Biochemist: The target is a DUF2505 domain-containing protein from Tetrasphaera: MRITESADLAGTPDEVFALRATEAFQDEKCLRTSPREHTVAVDEQGERTILRTTRAMPTHNLPDAARSMVGDELILDEVQDWGPPAADGSRRAQVTIKVHGAPISLAGTLKVYPTADGSHQALEADLKAKVPFIGGKIEKAAAPAISHGFDLEAEIINDWLAAGR

The starting antibody Fv, with each chain numbered sequentially, is: VH: QVQLVQSGAEVKKPGASVKVSCKAFGYTFTDYNIHWVRQAPGQGLEWVGWIRIGDGDTNYAQKFQGRVTMTRDTSISTAYMELSRLRSDDTAVYYCARSYFLLSRLDIWGQGTMVTVSS VL: DIQMTQSPSSVSASVGDRVTIACRASESIRIDVNWYQQRPGKAPQLLIYAASFLQSGVPSRFSGSGSGTDFTLTINSLQPEDFATYYCQQSYDDPLTFGGGTKLEIK

Co-folded model of the target and the binder:
Amino acid sequence: MRITESADLAGTPDEVFALRATEAFQDEKCLRTSPREHTVAVDEQGERTILRTTRAMPTHNLPDAARSMVGDELILDEVQDWGPPAADGSRRAQVTIKVHGAPISLAGTLKVYPTADGSHQALEADLKAKVPFIGGKIEKAAAPAISHGFDLEAEIINDWLAAGR
Amino acid sequence: QVQLVQSGAEVKKPGASVKVSCKAFGYTFTDYNIHWVRQAPGQGLEWVGWIRIGDGDTNYAQKFQGRVTMTRDTSISTAYMELSRLRSDDTAVYYCARSYFLLSRLDIWGQGTMVTVSS
Amino acid sequence: DIQMTQSPSSVSASVGDRVTIACRASESIRIDVNWYQQRPGKAPQLLIYAASFLQSGVPSRFSGSGSGTDFTLTINSLQPEDFATYYCQQSYDDPLTFGGGTKLEIK
């Protein structure tokens, strides 16, 4: 299933990256989704910056198809692998989200482009559930969570920019 | 302008049923749960249950099991709560409220529907 | 079921005062507490979620804190519009449960 999302951000790509690429930001991103447990890591590898989060989410609100696959805990690993600024000032990351113990994953690109008033963020990704006969149903059930996560991250970025953080 | 608009006040006799509607505006209806919360006169808030709009699955508080039915019509962005076998202690304002389907915080509330059960 | 115990049940205060309202869960719920304001004759409104994050549009004089079992809502420099009933609610597990409410009245 193809996922596309976009949002306007009130800061330049460099300002946005400086906020996003911190443990404090990634910690707040996780906490606002009400996980049972979470971890965050920011790892600089040459010109790349790798943002890692793990969240253990409650399953009582999941659709039945997803809940039967993951059991009592939904464990999500998210990786954003950010490259250096491009010549036009844009930045991009390879994004993956994987579900522990289930053949459910998202993979794609998150891009931040400069605009006159700040920047524009776009997600283009594929959500796949490799489960015979019901994979498409699982993908449809999970897609709103991806969209919500994207919107929340954009909201936190704009909140931090407004607060001068 | 995200909002929930509920149907008007109802007066019912004991043993009857009531069906309250909750119409959503300004957001993607299928991404959310609709919760129903009631408040008896002068009392606190009591959770009745939720419906997940995306697939229609429901979860009801134990005391309402067998008497409450929650449904939705996604073509008109409307959720419903039907409470049967009404008794006088069901007299309350009934609110609908949304939460994102993975969360259980109620960020937008309807205006409430007064349901009065009297003989 | 997770029981939420709210105190005090009512408080009398003046404009400009600082007020603190407490909420205790019957078991650890981490930070999964939300706070609502209900003005007389109106629906509740979300103020704070996940113990400490302000809902969009909520004035900064509202703050929340706590984790585990003990939570507080604080209102700094009370305004006339803050005289209302306040409810805590746990969002850790179904069934969702609310505190009994705290009525904040003008002195």

Structural biologist: All the structures and binding effects here are computed predictions, not measurements.

Biochemist: The first trial has R to D at position 30 and Y to W at position 92, both in VL. Keep or toss, binding-wise?

Structural biologist: Toss; predicted binding worsens greatly. VL R30 hydrogen-bonds to the backbone of target P35 and R36, and VL Y92 lies against R36. The variant has no reliable pose. Reversing a charge or enlarging the ring could each be responsible.

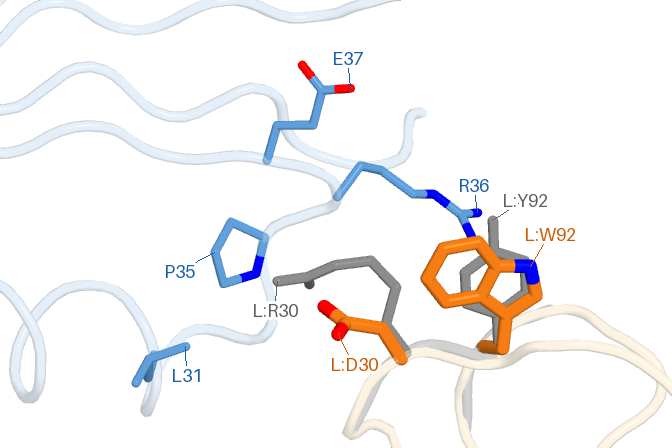
VL R to D at position 30 and Y to W at position 92 near target P35 and R36, with old side chains gray, new ones orange and target residues blue. In every panel, a dashed line is a polar contact in that particular model; only those that persist from model to model count as bonds in the text.

Biochemist: Is a variant with L to R at VH position 103 and Y to L at VL position 92 a poorer binder than the reference, our best design so far?

Structural biologist: Yes, far poorer, as modelled. VH L103 rests on target T33, while VL Y92 meets target R36. Arginine may be too long and charged for its spot, but there is no trustworthy complex to inspect.

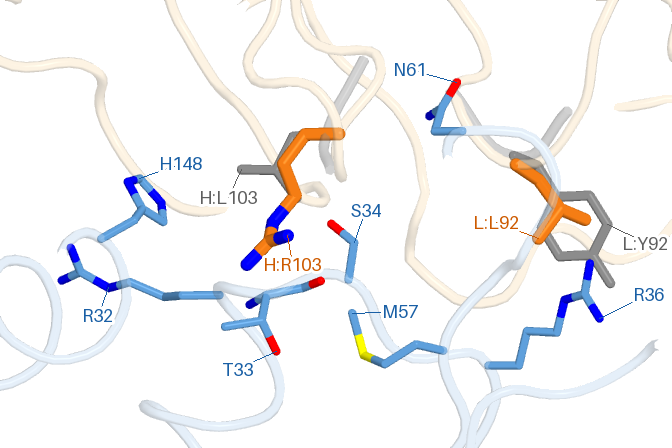
VH L to R at position 103 and VL Y to L at position 92, with target T33 and R36.

Biochemist: In VH, what are D to W at position 31 and R to L at position 52 likely to do to binding?

Structural biologist: Diminish it sharply, the prediction says, leaving the antibody's placement uncertain. VH D31 touches target P144, and VH R52 hydrogen-bonds to the target backbone at N61 and L62. Leucine's side chain cannot make those bonds, though the bulky tryptophan may also hurt.

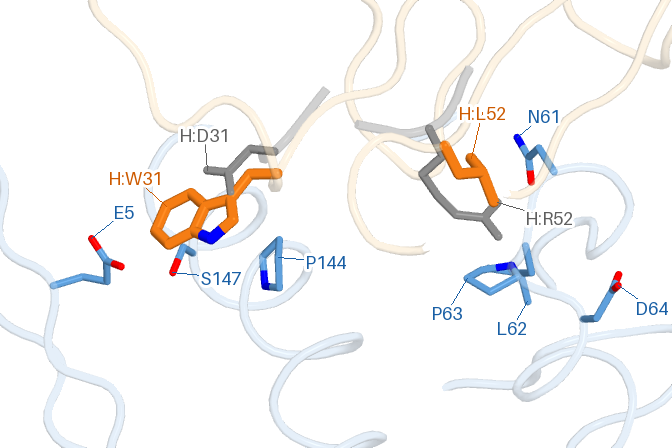
VH D to W at position 31 and R to L at position 52, with target N61, L62 and P144.

Biochemist: With D to Y at VH position 55 and R to D at VL position 30, would you call the result stronger or weaker?

Structural biologist: Much weaker in the model, without a dependable pose. VH D55 only grazes target P63 in the reference. I suspect the loss of VL R30, since aspartate cannot donate its hydrogen bonds, but that replacement is not isolated.

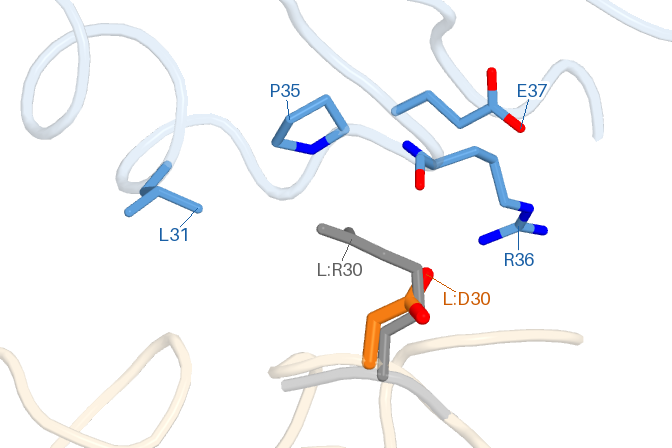
VL R to D at position 30 beside target P35 and R36.

Biochemist: Is a VH variant with L to V at position 102 and S to T at position 104 going to bind worse?

Structural biologist: Yes, it is predicted to. VH L102 sits against target L62, which the shorter valine hardly reaches. VH S104 hydrogen-bonds to target N61, whereas threonine merely brushes H60 and N61. Either loss could matter.

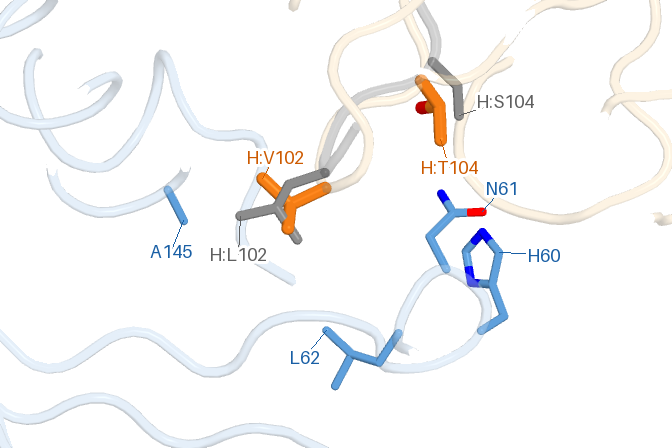
VH L to V at position 102 and S to T at position 104, with target H60, N61 and L62.

Biochemist: R to M at VH position 52 with Y to L at VL position 92: keep or toss?

Structural biologist: Toss; computed binding falls steeply, and no clear pose emerges. Methionine lacks the groups VH R52 uses to bond to the target backbone, but its effect is confounded with the loss of the VL ring.

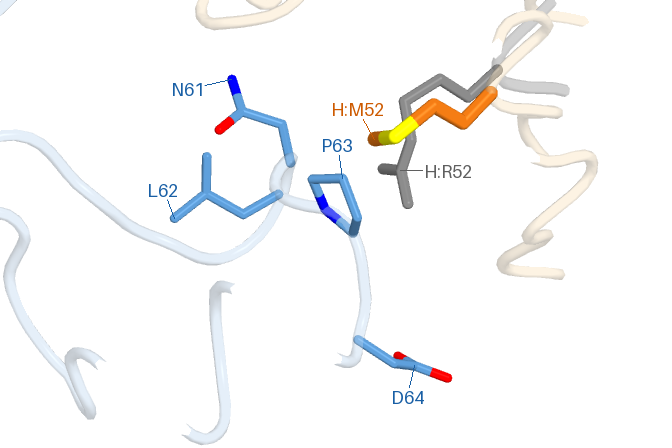
VH R to M at position 52 near target N61, L62 and P63.

Biochemist: Does Y to L at VL position 92 alone make a poorer binder than the reference?

Structural biologist: Yes, a far poorer one by prediction, with no settled placement. VL Y92 hydrogen-bonds to target R36 through its backbone, which leucine retains, so the ring's packing against R36 is probably what matters. This replacement could account for both earlier losses that include it.

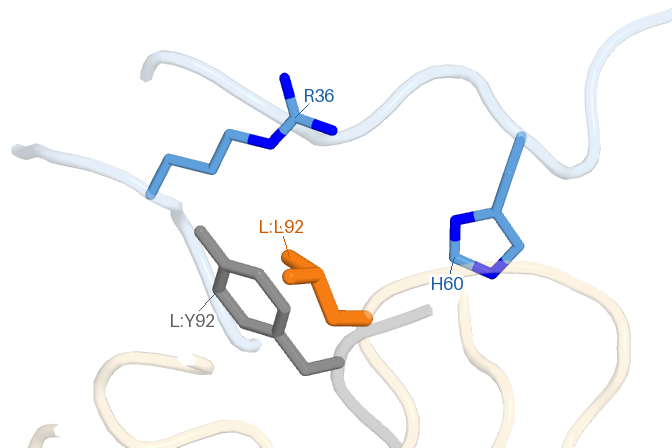
VL Y to L at position 92 with target R36 and H60.

Biochemist: What are L to V at position 103 and R to G at position 105, both in VH, likely to do?

Structural biologist: Greatly diminish predicted binding. VH L103 contacts target T33, and VH R105 hydrogen-bonds to the backbone of target R32. Shorter residues may forfeit both contacts, and glycine may loosen the loop, but the variant's pose is too uncertain to tell.

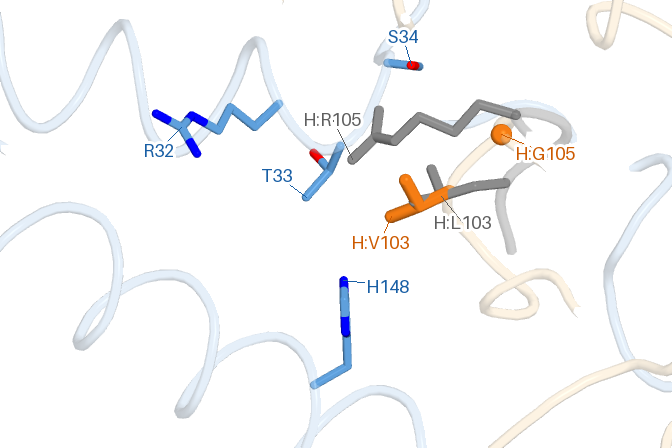
VH L to V at position 103 and R to G at position 105, with target R32, T33 and S34.

Biochemist: Would VL with R to K at position 30 and D to Y at position 32 give a stronger or weaker binder?

Structural biologist: Much weaker, as computed, with no credible pose. Lysine keeps the charge but may miss arginine's bonds to target P35 and R36. VL D32 skims target S34 and R36, where tyrosine might not fit.

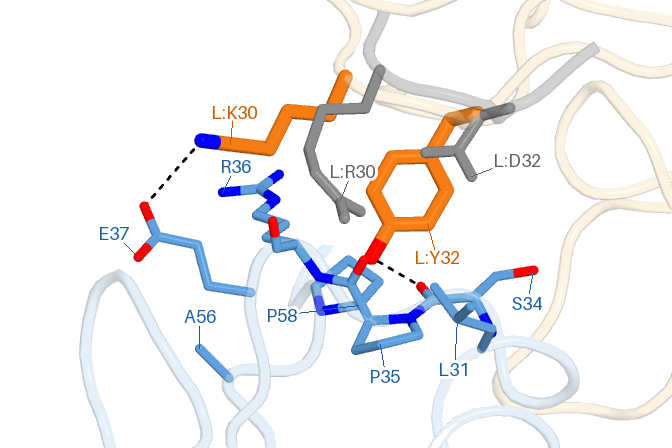
VL R to K at position 30 and D to Y at position 32, with target S34, P35 and R36.

Biochemist: Is a VH variant with S to R at position 104 and R to G at position 105 going to bind worse?

Structural biologist: Yes, far worse in the prediction, which cannot place it reliably. The side chains bonding to target N61 and the R32 backbone are both replaced. An arginine one position earlier apparently does not compensate.

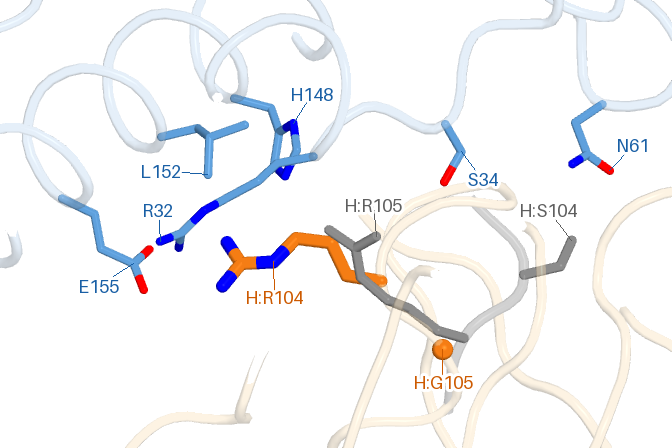
VH S to R at position 104 and R to G at position 105, overlaid on the reference pose near target R32 and N61.

Biochemist: D to Y at VH position 57: keep or toss?

Structural biologist: Either; modelled binding is about the same, so the reference stands. Tyrosine removes a negative charge near target D64 and leans on P63. That sounds helpful, and the contacts don't explain the lack of gain.

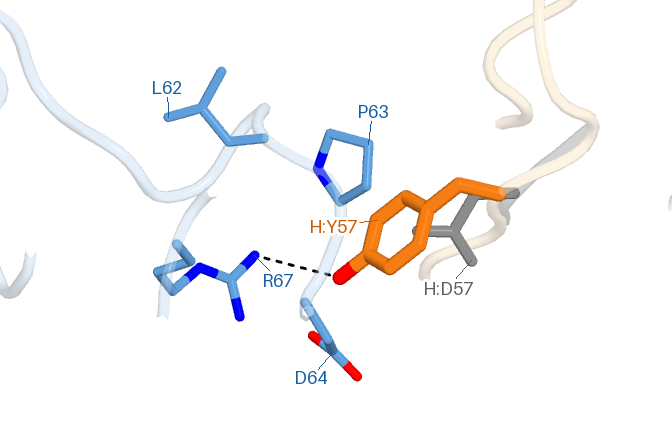
VH D to Y at position 57 with target P63 and D64.

Biochemist: Does D to N at VL position 32 make a poorer binder?

Structural biologist: No, a better one by prediction, and it becomes the reference. Asparagine settles against target S34, which aspartate scarcely reaches; perhaps a neutral amide is easier to bury. Elsewhere, VH L103 gains contact with target H148, while VH Y100 loses hydrogen bonds to the backbone of target P144 and A145.

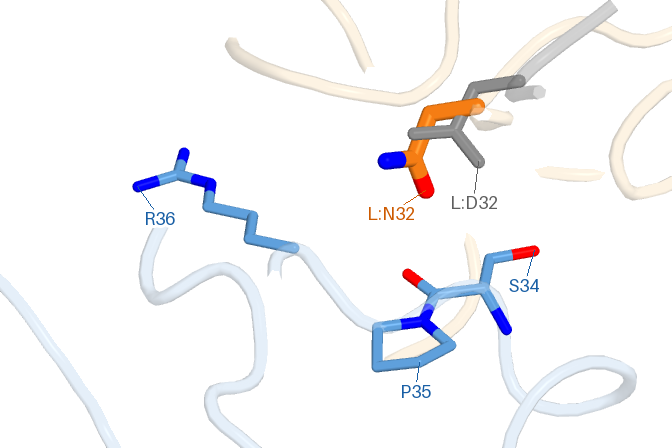
VL D to N at position 32 with target S34 and R36.

Biochemist: What is R to Y at VH position 52 likely to do?

Structural biologist: Diminish computed binding severely. Tyrosine still meets target P63 but loses arginine's hydrogen bond to the N61 backbone. New contacts from VH D57 to target P63 and D64 apparently cannot make up for that here.

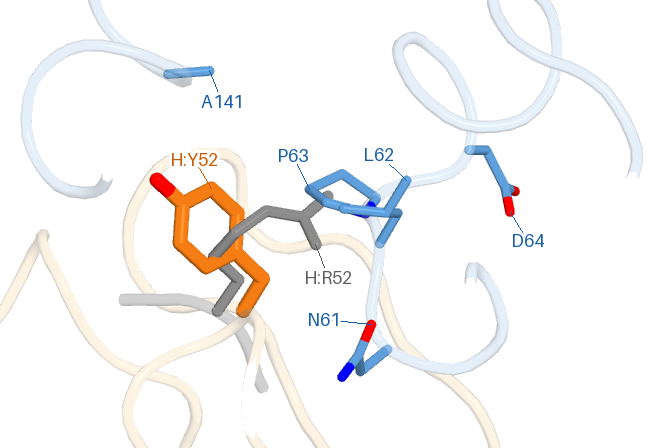
VH R to Y at position 52 with target N61, P63 and D64.

Biochemist: With F to V at VH position 101 and D to S at VL position 93, is the result stronger or weaker?

Structural biologist: Stronger, as predicted, and both carry forward. VH F101 lies against target P63, A141 and A145; valine meets P144 and A145, perhaps fitting that helix better. VL position 93 remains marginal to target R36 and H60. VH Y32 also takes over from VH L103 against target H148. Neither replacement can be credited alone.

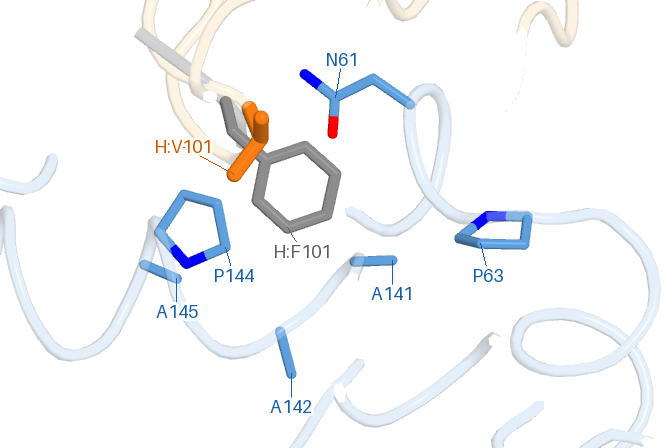
VH F to V at position 101 with target P63, A141, P144 and A145.

Biochemist: Is a variant with R to Y at VH position 52 and D to L at VL position 94 going to bind worse?

Structural biologist: No, better in the model, so both join the reference. VH Y52 covers target P63 and A141, and VL L94 meets target H60, as aspartate does. Arginine's bond is lost again, as are the VH Y32 contact with target H148 and the VH V101 contact with target P144. But VH N33 now hydrogen-bonds to the target N61 backbone, and VH W50 to target N61 and the H60 backbone. Those bonds may be why tyrosine is tolerated now, whether through VL L94 or the previous trial's replacements.

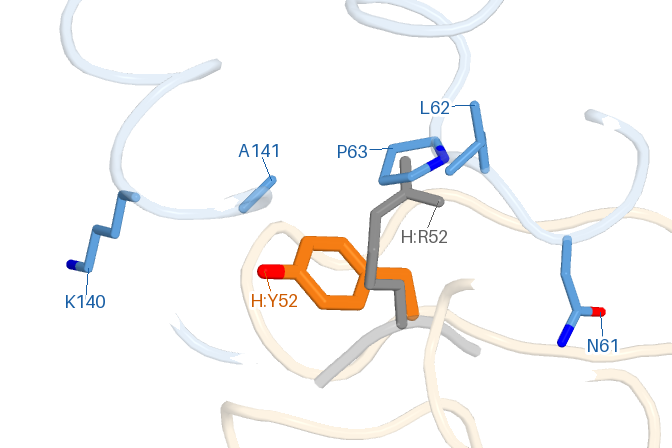
VH R to Y at position 52 with target N61, P63 and A141.

Biochemist: N to L at position 32 and Y to W at position 49, both in VL: keep or toss?

Structural biologist: Toss; predicted binding drops steeply, and the pose becomes doubtful. VL N32 touches target S34, a polar neighbour that may not suit leucine. VL Y49 lies along target R32 and hydrogen-bonds to it, and tryptophan lacks its hydroxyl. Either could be responsible.

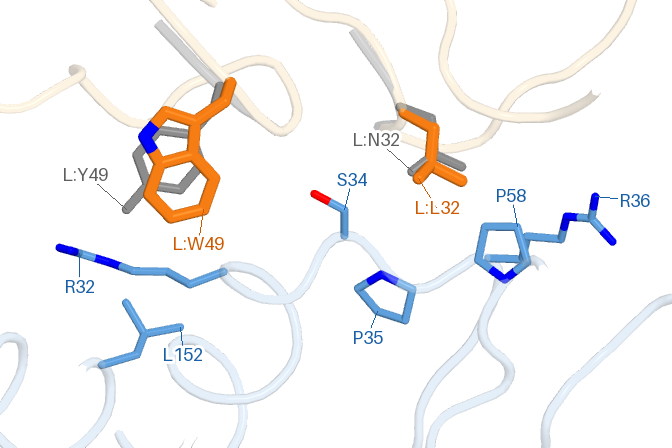
VL N to L at position 32 and Y to W at position 49, with target R32 and S34.

Biochemist: Which design is best overall?

Structural biologist: The one carrying VH Y52 and V101 with VL N32, S93 and L94. It is predicted to bind far better than the start, in a well-defined pose: VH: QVQLVQSGAEVKKPGASVKVSCKAFGYTFTDYNIHWVRQAPGQGLEWVGWIYIGDGDTNYAQKFQGRVTMTRDTSISTAYMELSRLRSDDTAVYYCARSYVLLSRLDIWGQGTMVTVSS VL: DIQMTQSPSSVSASVGDRVTIACRASESIRINVNWYQQRPGKAPQLLIYAASFLQSGVPSRFSGSGSGTDFTLTINSLQPEDFATYYCQQSYSLPLTFGGGTKLEIK

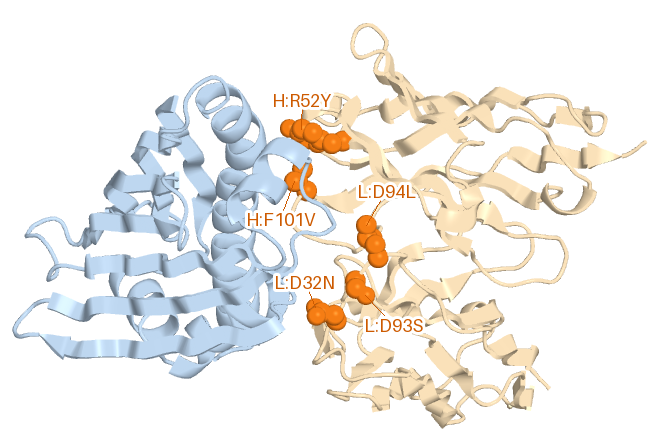
The final complex, with the target pale blue, the binder pale orange and side chains that differ from the start as orange spheres.

Biochemist: So what does this target want from a binder?

Structural biologist: The predictions favor aromatic rings against the target's arginines, with VL Y49 and F53 on R32 and VL Y92 on R36. They favor arginines at VL 30 and VH 105 to bond to the nearby target backbone, and a neutral amide at VL 32. The target loop from H60 to P63 appears to want hydrogen-bond partners, such as VH N33, W50 and S104, plus hydrophobic packing from VH V101 and L102. Tyrosine at VH 52 is favored only alongside other replacements, in a model where other residues bond to that loop.

The clearest thing to avoid is leucine at VL 92. Replacing VL R30 or VH R105, putting bulky or greasy residues at VL 32, and shortening VH L102 or L103 also look unfavorable, though that evidence comes only from paired replacements.